Designing a minibinder for a WXG100 family type VII secretion target

Our target is a WXG100 family type VII secretion target from Scopulibacillus, possibly a single domain of it: MGNPIDWLEKKAKQAKYNLEAGIIDGFTDNVRQALESFRQAANQYEQSVNTYSSDWEGEKKQQFLSHQQELNAAKFAGQNVAEELIQELRRKAAEYRQKASHVD

Our starting binder is: MKEKELEELMKDAGKFSEEIDDEIKEAKKGNPPNDPIKILAIYFIGLLIAALKEFLEDSDDDDDDDEFKKEILKLVIKIIKKLL

A model of the two together, with the target as the first chain:
């Protein structure tokens, strides 16, 4: 049996931690949208390169194939970093929800 | 995390966003890309910074929010630096 002011302060902390976890989830959604925008831009860039360099052979073709490999690497590096950020933000949101559950 | 580091990252992302637009225009003309790994990495950092600015502006100007925002900013900067 705690005093009523202590009980209200605990409920306020619980609500704040849950709110902060929800804010983190909202940011996580923004990062997912940024990743999708990145994928679309990278694919559009790659399609433009493929369309205008597809007619030729020899050293220009080899230079193009090298650039295509670099584009693929950049696409995966950006995706891997974004997925790591999303995973860490989800861990942080879970941490805040666990803080809320330990206030009782 | 220092406010100066965030400002420099935002300035770099804005600068390199123009470089990405130029590379896309040149690719549409059939010119080979110069440094696609660097250009795409900086473009993605710019997108992440834009999402981060929206997050910071949507938060209230409550004093208690400063430590929460700083914690999230440190996490984001740590991970974004892996692209650099």
């Amino acid at each position: 049996m705690g005093n009523p002011i202590d009980w209200l302060e605990k409920k306020a902390k619980q609500a704040k931690y849950n709110l902060e976890a929800g804010i983190i989830d909202g940011f996580t959604d923004n990062v997912r949208q940024a990743l999708e925008s990145f994928r679309q831009a990278a694919n559009q860039y790659e399609q433009s390169v493929n369309t205008y360099s597809s007619d030729w052979e020899g050293e220009k073709k080899q230079q193009f194939l090298s650039h295509q490999q670099e584009l693929n690497a950049a696409k995966f590096a950006g995706q891997n970093v974004a997925e790591e950020l999303i995973q860490e933000l989800r861990r942080k949101a879970a941490e805040y929800r666990q803080k809320a559950s330990h206030v009782d | 995390m220092k406010e100066k580091e965030l400002e420099e990252l935002m300035k770099d992302a804005g600068k390199f966003s123009e470089e990405i637009d130029d590379e896309i225009k040149e690719a549409k003309k059939g010119n080979p890309p110069n440094d696609p790994i660097k250009i795409l990495a900086i473009y993605f950092i710019g997108l992440l910074i834009a999402a981060l600015k929206e997050f910071l502006e949507d938060s209230d100007d409550d004093d208690d929010d400063d430590e929460f925002k700083k914690e999230i900013l440190k996490l984001v900067i740590k991970i974004i630096k892996k692209l650099l």

All the structures and binding effects that follow are predicted by computer, and none is measured.

Design 1. We begin with F55M in the binder's second helix, where the phenylalanine rests against target I23 and F27. The substitution is predicted to strengthen binding, and this becomes the current lead. Methionine keeps both partners, so this greasy patch does not seem to need a ring, and a flexible chain may fit it more easily.

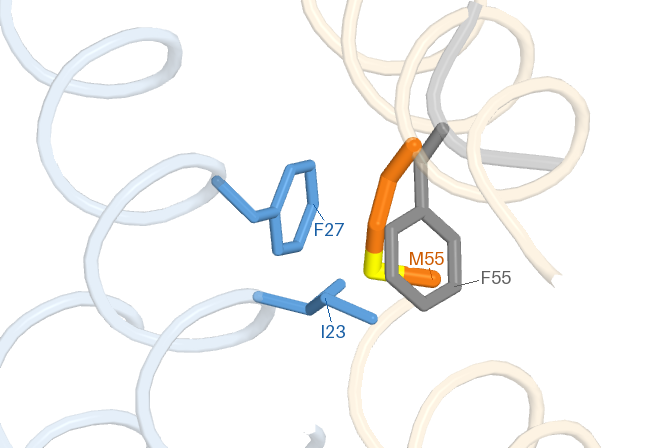
F55M beside target I23 and F27, with the old side chain gray, the new one orange and target residues blue. Throughout, dashed lines are the polar contacts of just the one model drawn; only those that persist from model to model count as bonds in the text.

Design 2. Next is L40F, in the same helix, where the leucine touches target A42 and L71. Computed binding goes down, so we keep the leucine. The ring adds target F38, Y45 and A74, but binder P36 loses its contact with Y45. The extra bulk probably crowds this site: touching more residues need not mean fitting better.

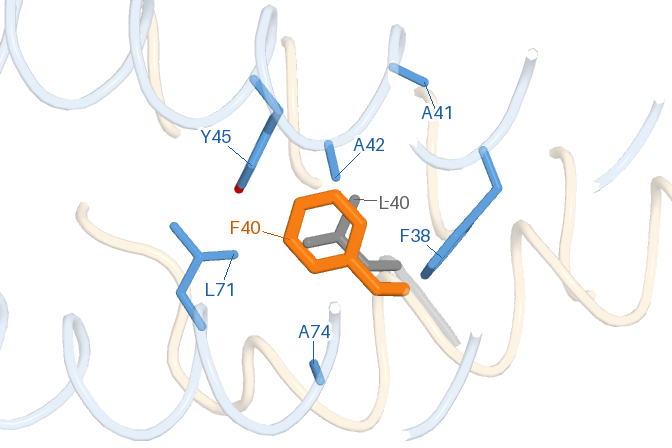
L40F with target F38, A42, Y45, L71 and A74.

Design 3. Now we combine Y43F, F44V and E54M, all in the second helix. Y43 lies against target F38 and A41, F44 sits among A34, L35, F38, G78 and A82, and E54 grazes N30. The design comes out far behind in the prediction and is dropped. It has no reliable pose from which to read contacts. Shrinking the well-surrounded F44 is a plausible cause, but we cannot separate it from the other changes.

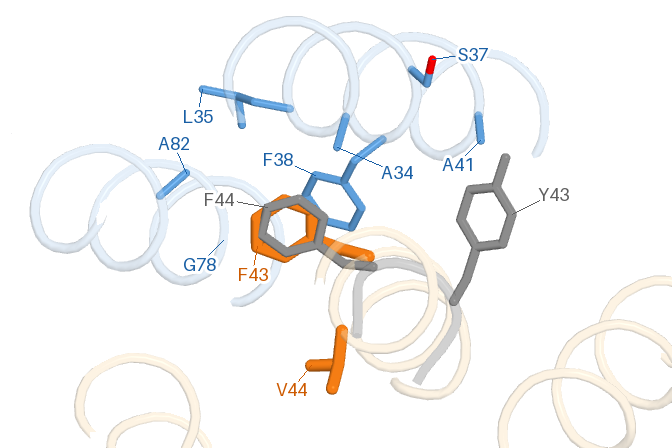
Y43F and F44V, laid onto the earlier design's pose, near target A34, L35, F38, A41, G78 and A82.

Design 4. Here we make L48I, D60G and L75F. L48 touches target V31, D60 is a loop residue without a lasting partner, and L75, in the third helix, meets target L85, E88 and L89. Together they are expected to help, and all three enter the current lead. I48 switches to target L85, while F75 keeps the leucine's partners and adds K92. The ring may cover the hydrocarbon parts of those side chains more fully, and glycine may relax the loop, though the credit belongs to the set.

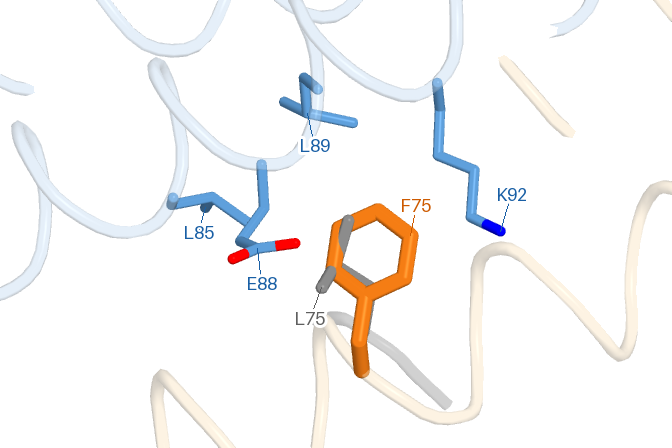
L75F with target L85, E88, L89 and K92.

Design 5. This design restores three starting residues with I48L, M55F and G60D. In the current lead, I48 touches target L85, M55 touches F27, and G60 makes no stable contact. Computed binding falls sharply, and the lead stands. No dependable pose emerges. What remains is simply the starting binder plus L75F, which suggests that F75 needs at least one of the undone changes alongside it.

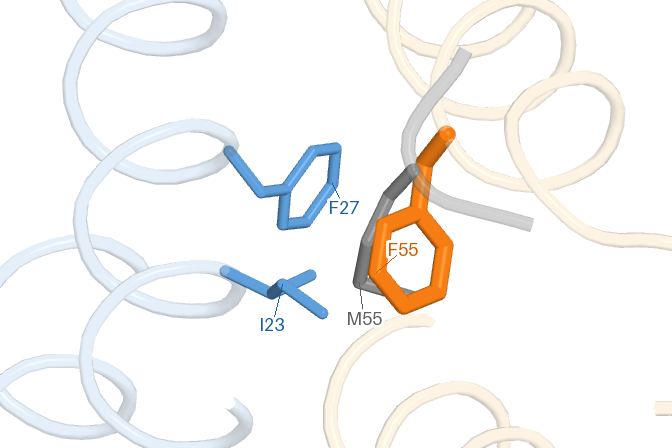
M55F beside target I23 and F27.

Design 6. Consider N34E, L47V and A51S. N34, in a loop, has no regular partner; along the second helix, L47 touches target A34 and S37, and A51 touches F27 and N30. The combination is predicted to weaken binding, and we set it aside. E34 only brushes target H67, V47 loses S37, and S51 gains a hydrogen bond to N30. That bond may not repay the cost of putting a hydroxyl beside target F27, though the other substitutions could also be responsible.

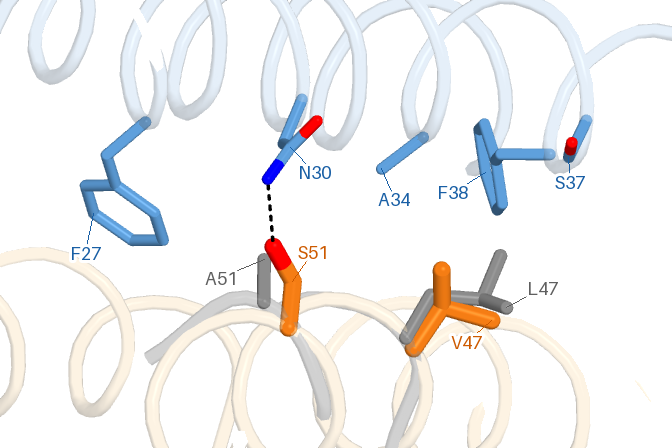
A51S and L47V with target F27, N30, A34, S37 and F38.

Design 7. We turn to N31L and I79T. The loop residue N31 skims target W56 and K60, while I79, in the third helix, lies against E84, L85 and E88. This pair is expected to hurt badly and goes no further. The model cannot place the binder with confidence. Threonine may be too small and polar to cover target L85, but the loop change could matter too.

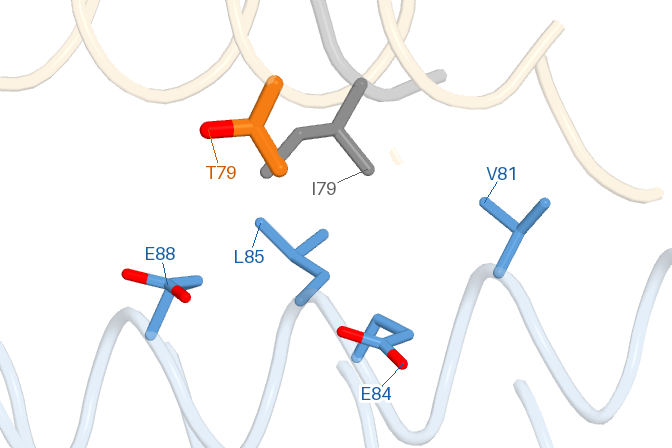
I79T near target V81, E84, L85 and E88.

Design 8. Two alanines grow into leucines with A27L and A51L. A27, in the binder's first helix, touches target W56, and A51 faces target F27 and N30. In the prediction the pair falls far behind, so both alanines stay. Again there is no trustworthy pose. One reading is that a leucine, perhaps the one at 51, holds closely spaced helices apart.

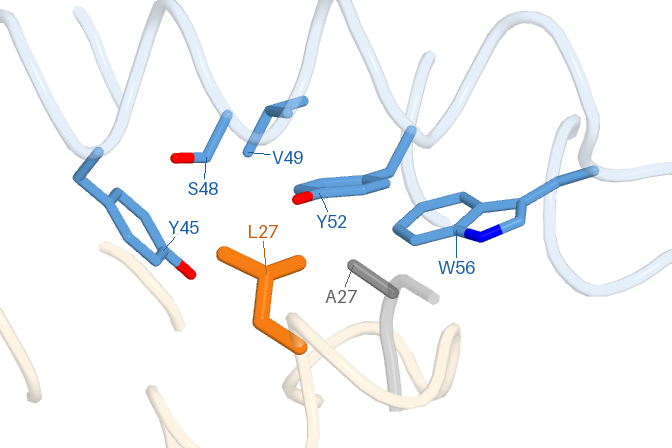
A27L near target Y45, S48, V49, Y52 and W56.

Design 9. Now take I20M, F44V and A51S. Binder I20, in the first helix, touches target Y45; F44 occupies its pocket between A34, L35, F38, G78 and A82; and A51 meets F27 and N30. Computed binding drops steeply, and none of these is kept. M20 moves to target A41, S51 lets go of F27, and V44 retains only F38 and G78. Binder D65 also loses its salt bridge to target K16. An underfilled pocket at 44 is a likely contributor.

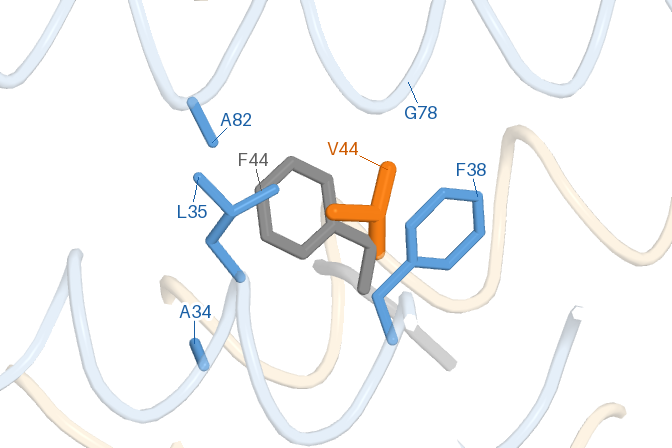
F44V with target A34, L35, F38, G78 and A82.

Design 10. The substitutions are A27Q, P33G and V76I. A27 touches target W56, the loop proline rests on Y45, V49 and H67, and V76, in the third helix, meets F27 and L85. They are predicted to weaken binding greatly, leaving the current lead in place. Q27 shifts to target Y45 and V49, I76 trades L85 for L89, and G33 holds on to nothing. Losing the proline's surface and stiffness may be costly, as may the rearrangement around target L85, which binder F75 no longer reaches.

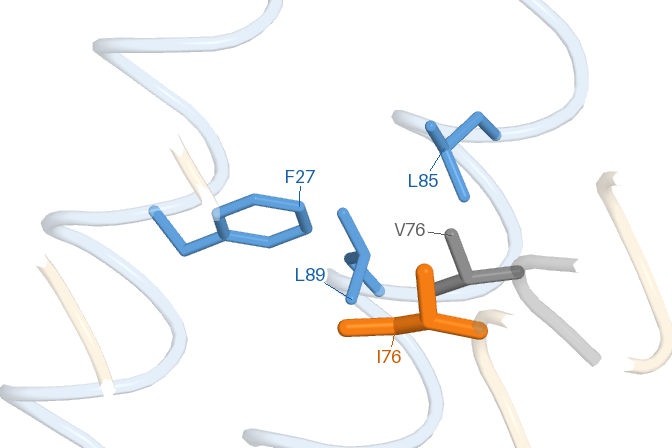
V76I with target F27, L85 and L89.

Design 11. F44Y, on its own, adds just a hydroxyl to the ring lying among target A34, L35, F38, G78 and A82. It is expected to hurt severely, and phenylalanine stays. The tyrosine hydrogen-bonds to the backbone of target G78 and A82, but loses A34 and L35. The whole pose shifts, breaking the link from binder D65 to target K16 and the hydrogen bond from binder E71 to target Y96. The pocket apparently cannot take the hydroxyl without displacing the binder.

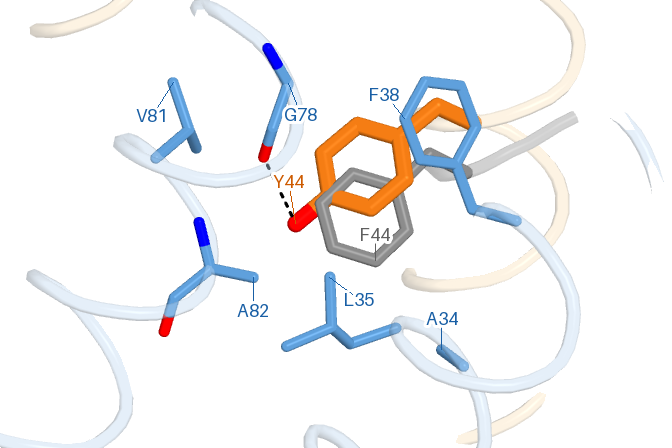
F44Y with target A34, L35, F38, G78, V81 and A82.

Design 12. We try E23L, S59M and F68M. Binder E23, in the first helix, touches target Y45. S59, in the loop before the third helix, grazes target I23, and F68, within that helix, covers target E20, I23, I24 and Y96. The design comes out far ahead in the prediction and becomes the current lead. L23 stays on Y45, M59 takes over the very partners F68 had, and M68 now lies against target I24, K92 and Y96. Two flexible, nonpolar chains may cover this patch better than one ring, although neither is tested alone.

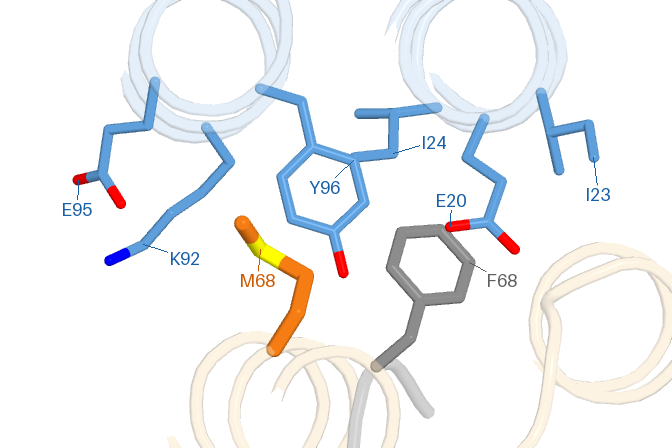
F68M with target E20, I23, I24, K92 and Y96.

Design 13. Next come A27L, K28E and L47A. Binder A27 now touches target Y45, K28 contacts Y52 and makes a backbone hydrogen bond with it, and L47 touches A34. Computed binding holds about level, so the lead is unchanged. L27 reaches target Y45, S48 and V49, E28 loses its hold, and A47 keeps A34. Gains and losses may cancel. Leucine is tolerated at 27 here, which points toward A51L as the trouble in design 8, though the background differs.

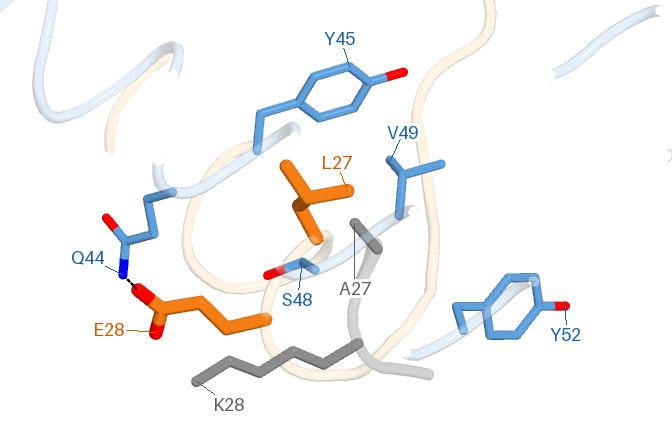
A27L and K28E near target Y45, S48, V49 and Y52.

Design 14. We pair F44V with L52G, both in the second helix. F44 contacts target A34, L35, F38 and G78, and L52 leans on F27. The prediction puts this design well behind, by a large margin, and we discard it. V44 keeps only F38, and G52 hardly reaches F27. Both substitutions remove nonpolar bulk, probably leaving gaps in the middle of the interface.

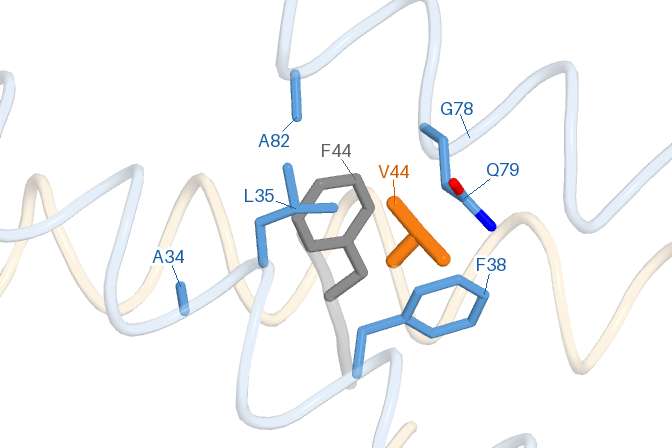
F44V with target A34, L35, F38, G78 and A82.

Design 15. Here are S17A and A51G. S17, in the first helix, has no consistent target partner, and A51 sits against target F27 and N30. The pair is predicted to strengthen binding and gives us a new current lead. A17 still makes no steady contact, and G51 only brushes the alanine's partners, so direct contacts do not explain the gain. Alanine may stabilize the first helix, or glycine may let the second settle closer, which would fit the setbacks with serine and leucine at 51.

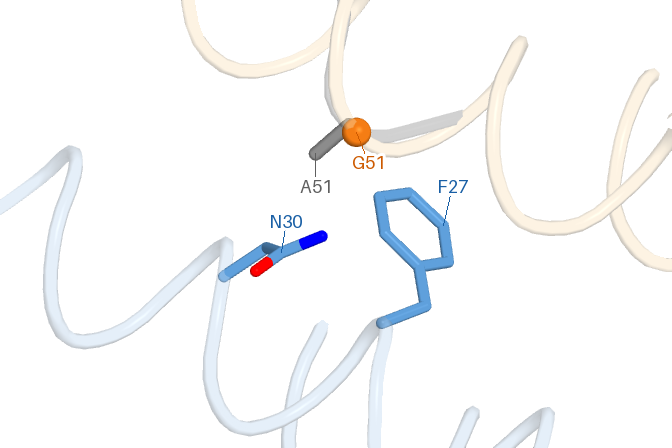
A51G beside target F27 and N30.

Design 16. D58K reverses a charge at the end of the second helix, where the aspartate touches target I23. Predicted binding is essentially unchanged, and we keep the aspartate. Lysine touches I23 too. With a nonpolar partner, the sign of the charge seems to matter little.

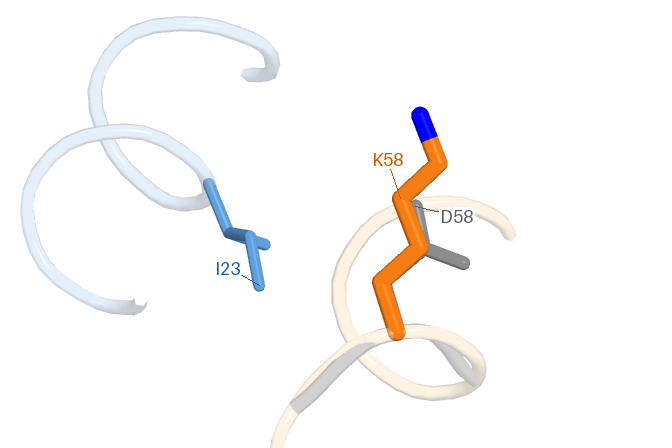
D58K beside target I23.

Design 17. We combine K4E, L40I and D58K. K4, in the first helix, has no stable target contact, L40 lies against target F38, A41, A42 and Y45, and D58 touches I23. The design comes out about even in the prediction and is not adopted. E4 remains without a partner, while I40 and K58 keep the old ones. Position 40 appears to accept a side chain of leucine's size more readily than the ring in design 2.

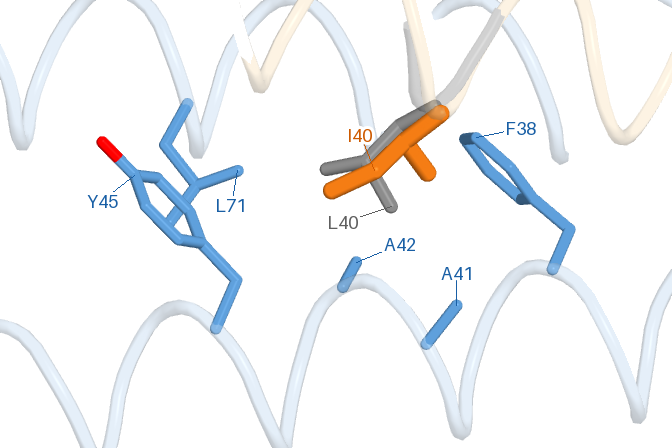
L40I with target F38, A41, A42, Y45 and L71.

The best overall is design 15, with a confidently modelled interface and predicted binding far stronger than at the start. It carries S17A, E23L, L48I, A51G, F55M, S59M, D60G, F68M and L75F: MKEKELEELMKDAGKFAEEIDDLIKEAKKGNPPNDPIKILAIYFIGLIIAGLKEMLEDMGDDDDDDEMKKEILKFVIKIIKKLL

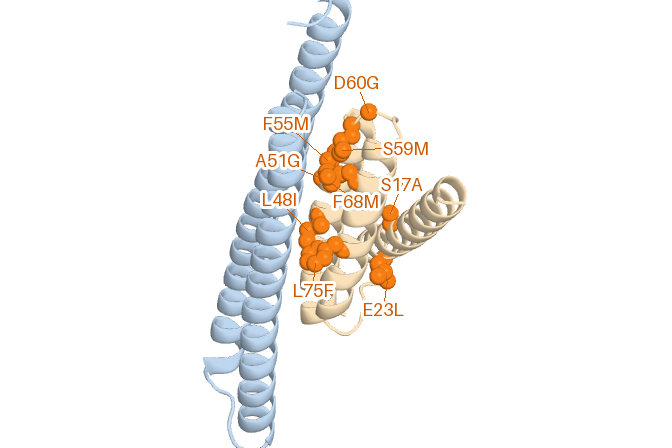
The final complex, with the target pale blue, the binder pale orange and side chains that differ from the start as orange spheres.

So what does this target want? The predictions favor a long nonpolar face built from the binder's second and third helices. They favor phenylalanine at 44, in the pocket formed by target A34, L35, F38 and G78, and leucine or isoleucine at 40, against target F38, A42 and Y45. Around target I23, I24, F27 and Y96, they favor methionines at binder 55, 59 and 68, supported by I48, L52, I72 and V76, with a very small residue at 51. Binder F75 and I79 cover the stretch from target V81 to E88, with F75 favored only in company with other changes.

At the rim, modelled salt bridges join binder D62 and D65 to target K16, D64 to K99, E71 to K92, and K82 to E84, though none is tested by substitution. The predictions argue against tyrosine at 44 and phenylalanine at 40. Less directly, since these changes come in combinations, they argue against shrinking 44 or 52, enlarging 51, removing P33 or making 79 polar. Throughout, they favor a snug nonpolar fit over a new hydrogen bond that disturbs it.